The starting design was an 89-residue helical minibinder, modelled with its second, third and fourth helices against a helical face of the target, an ANR family transcriptional regulator from Enterobacterales. All structures and binding effects here were computed, not measured.

Target sequence: MKLTYLNLANQAVTAEKDEDYTKASVLWGKAKDLAKHGMNQMWAEYRMEHNALRNSFNKRADKWRIKKEKNREAYLLKKQADLLAANINKSKDAA

Starting sequence: MLSEEKKKFLARKAREAAEEIKRKGPEAINEILDKALRFITTPEEALVFFKTLLAKLKEVIKETKDPEERAEIAVHYFKIRKFVKRYEK

Folding the sequences together gives this model.
């Protein structure tokens, strides 16, 4: 049985649906090596790289979520500090 | 080879994807692209979708003020641009 570009690409799509991105990337890489046309070669390369970055990109996405949460927490703390300062001044004025 | 209706569908989906990336930020890009790749199966379809997506991502990059978020979106922009540019050869 001969492996073809289409056979490997279909297996890669199945792996993507199973969220097995490492397997999908390997299969797209093999499909790229079998591609007879430049368009299919470039397409397989794009999908290979997309799937290869999936795990690394999830770690970077987590980093972005953590950074955004830290920034939001800092903003809220500053807002609370400003409110406390205003209440201190208000108490001094009343006294 | 692609019908005009399919081209319009793909262009609309590309605009929707760019808007979702702008709304959700860079942490969602991979998931948004995964959804698009479920219905894009050929490089001809990808070319139509990606050409529109590139134009919209350029706008999103210009509107993104955080340098780290901008850089993350740009990573995807240049990878897609590499595909589109090579198709023209």

The binder's Leu37, Phe50 and Phe83 gathered around the target's Trp43, with salt bridges flanking this hydrophobic centre. Each step modified the parent, the best design so far. Below, substituted residues are the binder's, and the residues they touched are the target's.

Step 1 combined P43M in helix 3 with E69M in helix 4. Pro43 had rested on Met39 and Trp43, and Glu69 on Trp64. The prediction was that this variant might well bind about as tightly as the parent, which was retained. Met43 kept proline's partners and added a backbone hydrogen bond to Asn40, but Met69 left Trp64 and the binder shifted, so gains and losses may have cancelled.

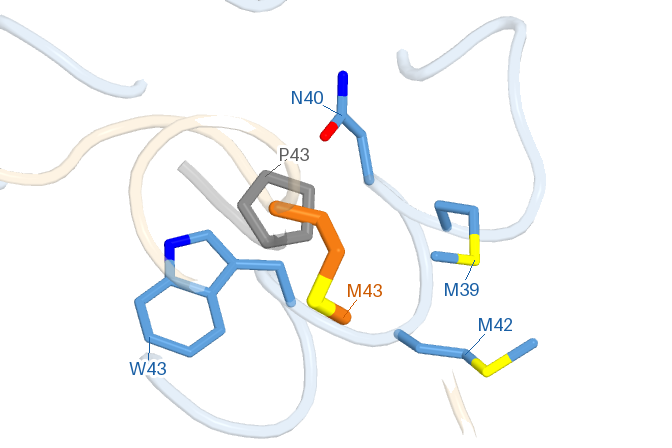
P43M beside target Met39, Asn40, Met42 and Trp43, with the old side chain gray, the new orange and the target's residues blue. The close-ups each come from a single predicted structure, whose polar contacts are dashed; the text follows the consensus of the predictions, so the two can differ.

Step 2 made K79I and I80R in helix 4, where Lys79 had touched Leu53 and Ile80 had touched Tyr46. Computed binding was essentially unaltered, and the parent stayed. Ile79 met Tyr46, and Arg80 hydrogen-bonded to Tyr46 and His50. Contacts lost by the binder's Leu33 and Ile40 possibly offset these.

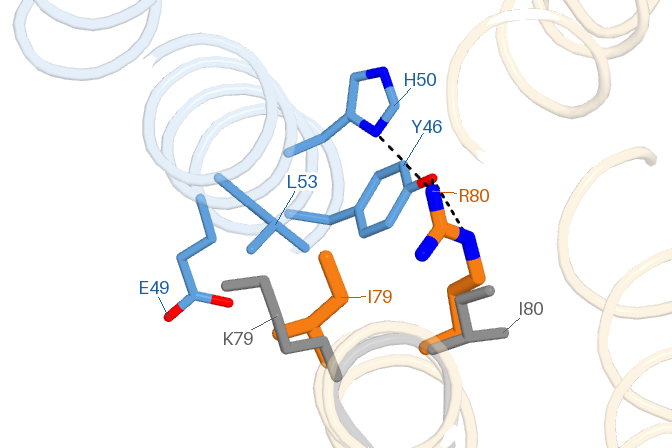
K79I and I80R with target Tyr46, Glu49, His50 and Leu53.

Step 3 paired D34N in helix 2 with D66N in a loop. Asp34 had hydrogen-bonded to His50 and formed a salt bridge with Arg54, while Asp66 had paired with Lys67. The target was predicted to find this variant a looser partner, and it was dropped. No reliable arrangement emerged, perhaps because neutral amides cannot sustain either salt bridge.

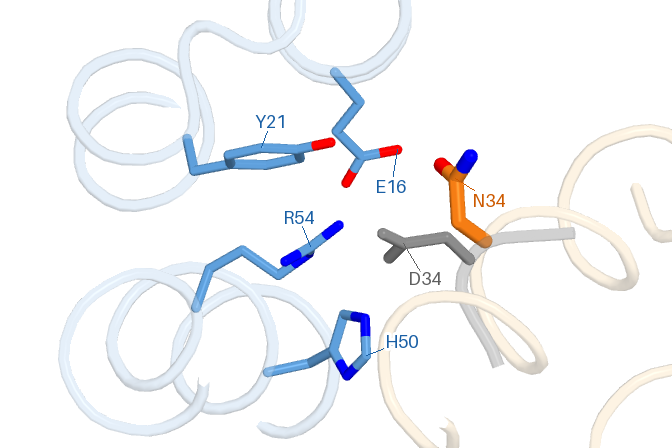
D34N, laid onto the parent's pose, with target Glu16, Tyr21, His50 and Arg54.

Step 4 joined E27L in helix 2 to K79I. Glu27 had formed a salt bridge with Lys68, and Lys79 had touched Leu53. Under these substitutions, predicted affinity went up sharply, and the variant became the parent. Leu27 lay against Phe57 and Trp64, and Ile79 against Tyr46 and Glu49. Covering aromatic rings with nonpolar side chains probably helped, though neither substitution was tested alone.

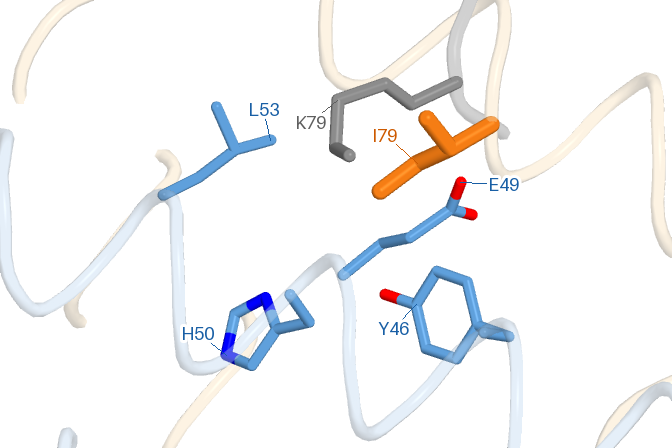
K79I with target Tyr46, Glu49, His50 and Leu53.

Step 5 made V75R and R81N in helix 4. Val75 had touched Leu53, while Arg81 had no lasting target contact. The modelled complex formed much more readily, and both were carried forward. Arg75 lay along Leu53 and Arg60, Asn81 stayed out of contact, and the binder's Ile79 gained His50. Added packing may have outweighed repulsion between the two arginines, but an indirect effect of R81N could not be excluded.

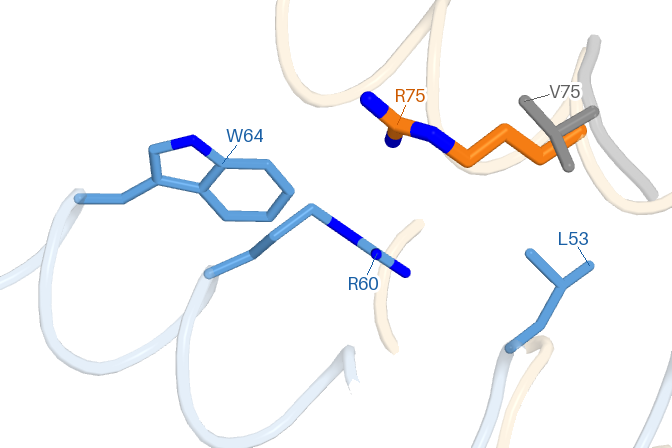
V75R with target Leu53, Arg60 and Trp64.

Step 6 made E68D and A74E in helix 4. Glu68 had leaned on and hydrogen-bonded to Trp64, while Ala74 had no regular partner. By prediction, the variant might well bind as tightly as the parent, and it was not adopted. Asp68 kept both interactions and Glu74 made none, which probably explained the similarity.

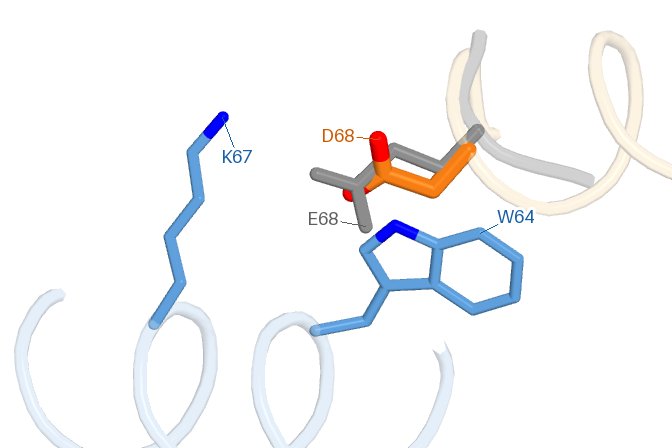
E68D with target Trp64 and Lys67.

Step 7 combined L33F in helix 2 with I79L. Leu33 had touched His50, and Ile79 had spanned Tyr46, Glu49, His50 and Leu53. Computed binding was weaker, so the parent stood. Phe33 kept His50, but Leu79 reached only Tyr46 and Glu49, and the binder's Asp34 lost its hydrogen bond to His50. Shape seemed to matter as well as hydrophobicity.

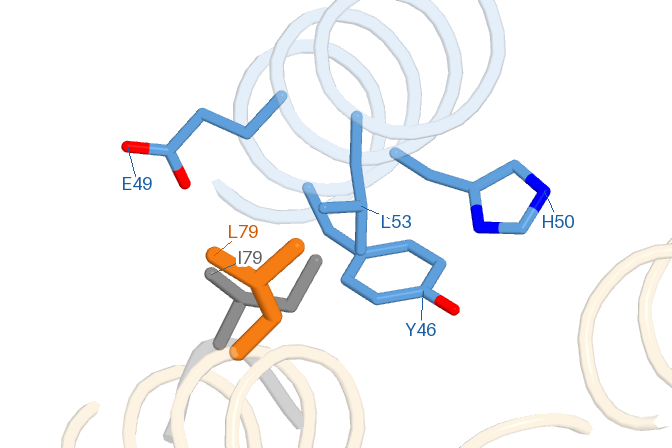
I79L with target Tyr46, Glu49, His50 and Leu53.

Step 8 made L33M and L37Q in helix 2. Both leucines had touched His50, and Leu37 also Tyr46 and Arg47. The target was expected to find this a far looser partner, and it was discarded. The binder could not be placed with confidence, possibly because polar glutamine suited this closely packed spot poorly.

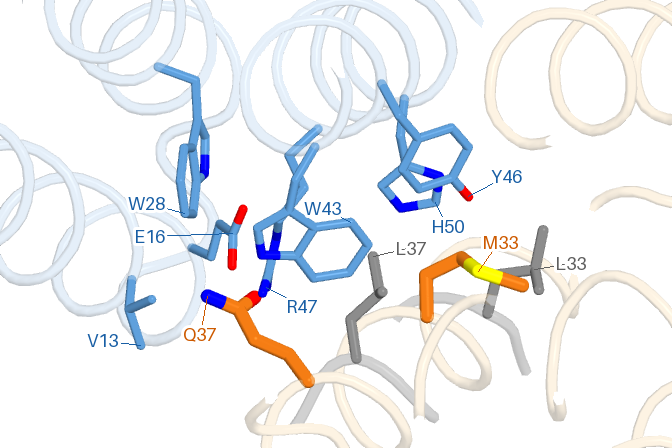
L37Q and L33M, laid onto the parent's pose, with target Trp43, Tyr46, Arg47 and His50.

Step 9 paired L37W with E72W in helix 4. Leu37 had sat against Tyr46, Arg47 and His50, while Glu72 had touched Phe57 and formed a salt bridge with Arg60. Predicted affinity went down steeply, and neither was kept. With no dependable structure, crowding by tryptophan and loss of the charge pair remained conjectures.

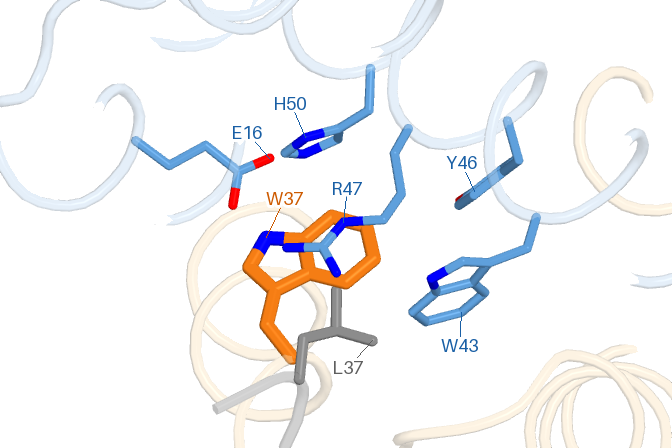
L37W with target Glu16, Trp43, Tyr46, Arg47 and His50.

Step 10 made H76L and F83I in helix 4. His76 had touched Leu53, and Phe83 had covered Met42, Trp43 and Tyr46. The modelled complex formed far less readily, leaving the parent in place. Its geometry was uncertain, though isoleucine may have been too small to replace the ring.

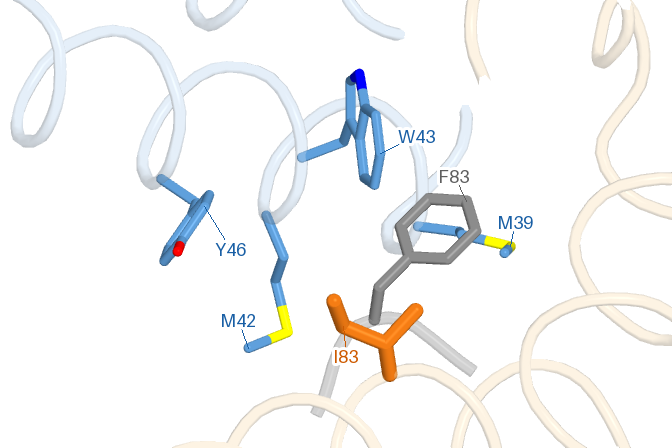
F83I with target Met39, Met42, Trp43 and Tyr46.

Step 11 made L27G and N30H in helix 2. Leu27 had covered Phe57 and Trp64, and Asn30 had touched Arg54 and Phe57. Modelling suggested the variant might well bind less tightly, and it was set aside. His30 added Leu53, but Gly27 only grazed Phe57, and the binder's Glu68 let go of Trp64. Uncovering the aromatic pair was a plausible cost.

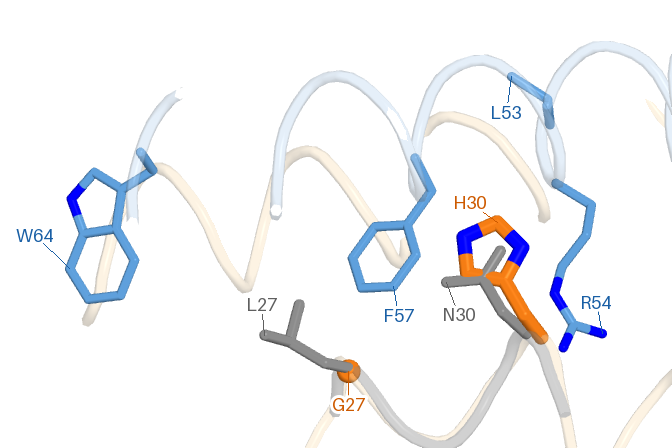
N30H and L27G with target Leu53, Arg54, Phe57 and Trp64.

Step 12 combined E69D with I79H. Glu69 had no stable contact in this parent, while Ile79 had touched Tyr46, Glu49, His50 and Leu53. Computed binding was far weaker, and the parent remained. Asp69 paired with Lys68, and His79 hydrogen-bonded to Glu49 but left His50 and Leu53. The new polar bonds apparently did not repay the lost packing.

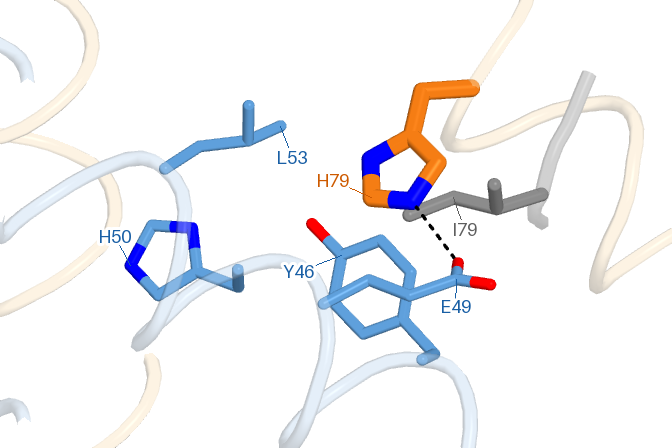
I79H with target Tyr46, Glu49, His50 and Leu53.

Step 13 made L27F and L37I. Leu27 had rested on Phe57 and Trp64, and Leu37 on Tyr46, Arg47 and His50. The target was predicted to find this a much looser partner, and it was dropped. Phe27 added Arg60 and Ala61, but Ile37 touched only Trp43. The binder shifted and its Asp34 lost hydrogen bonds to Tyr21 and His50, suggesting that the new shapes displaced helix 2.

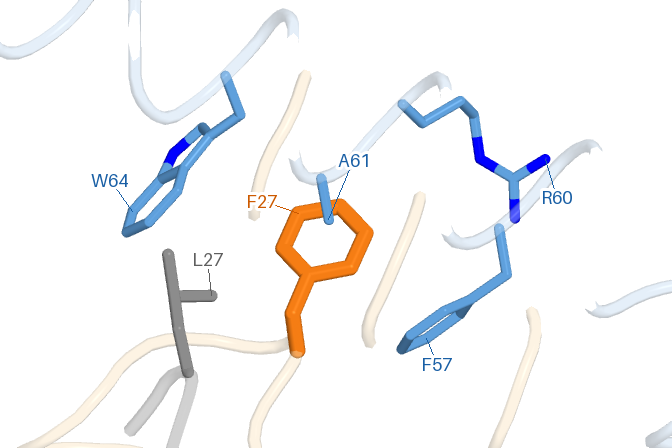
L27F with target Phe57, Arg60, Ala61 and Trp64.

Step 14 paired P43I with E69N. Pro43 had touched Met39 and Trp43, while Glu69 lacked a steady partner. Predicted affinity fell greatly, and neither was retained. No trustworthy pose emerged, so contacts could not explain the result.

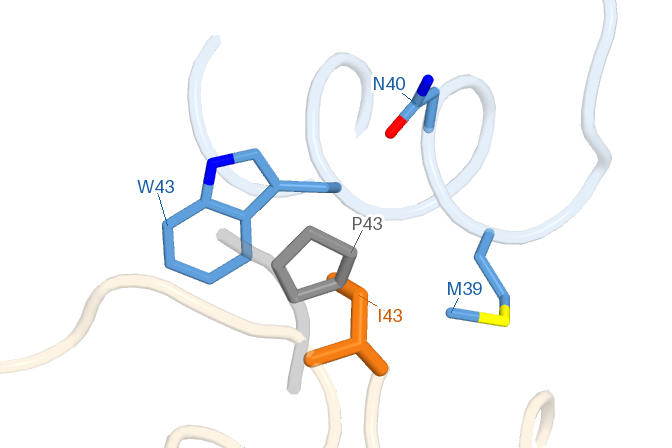
P43I with target Met39, Asn40 and Trp43.

Step 15 combined T42V, in the loop before helix 3, with P43L. Thr42 had just brushed Trp43, and Pro43 had met both Met39 and Trp43. The complex was computed to form far less readily, and the parent stayed. Val42 made no lasting contact, Leu43 kept only Met39, and the binder's Ile40 also left Trp43. Losing that ring may have mattered, since the tolerated methionine of step 1 had kept it.

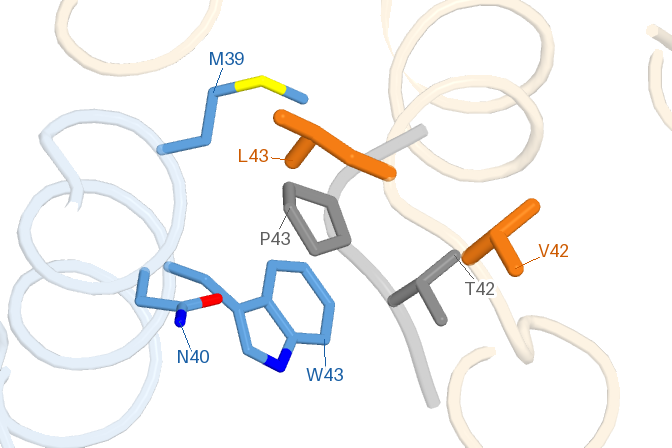
P43L and T42V with target Met39, Asn40 and Trp43.

Step 16 made I79L and I80K. Both isoleucines had touched Tyr46, and Ile79 also Glu49, His50 and Leu53. The prediction was that this variant might well bind less tightly, and it was not kept. Lys80 hydrogen-bonded to Tyr46, but Leu79 missed Leu53, a possible cause shared by every replacement of Ile79.

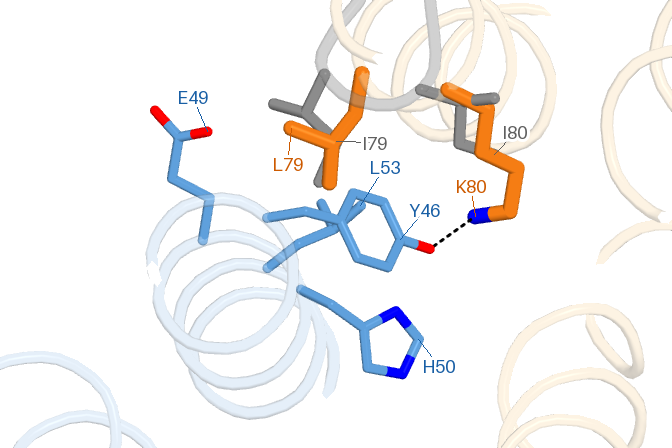
I79L and I80K with target Tyr46, Glu49, His50 and Leu53.

The best design came from step 5 and carried E27L, V75R, K79I and R81N. It was predicted to bind far more tightly than the start, with a confidently modelled interface.

Final sequence: MLSEEKKKFLARKAREAAEEIKRKGPLAINEILDKALRFITTPEEALVFFKTLLAKLKEVIKETKDPEERAEIARHYFIINKFVKRYEK

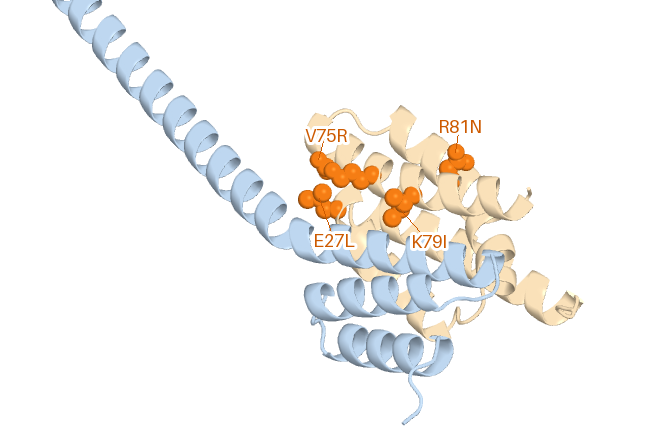
The final complex, with the target pale blue, the binder pale orange and the substituted side chains as orange spheres.

Because substitutions came in pairs, preferences at single positions remained inferences. The predictions favored closely fitting nonpolar side chains along the target's aromatic face: binder Leu27 on target Phe57 and Trp64, binder Leu37 and Ile79 around target Tyr46 and His50, and binder Pro43 and Phe83 on target Trp43. They also favored a long Arg75 on the binder, introduced with Asn81, reaching the target's Leu53 and Arg60. The best design kept salt bridges from binder Asp34 to target Arg54, binder Glu72 to target Arg60, and binder Lys82 to target Glu45 and Glu49. The predictions disfavored variants that neutralized the binder's Asp34 and Asp66, replaced its Leu27, Leu37, Ile79 or Phe83, even with similar hydrophobic residues, or put leucine or isoleucine at its position 43.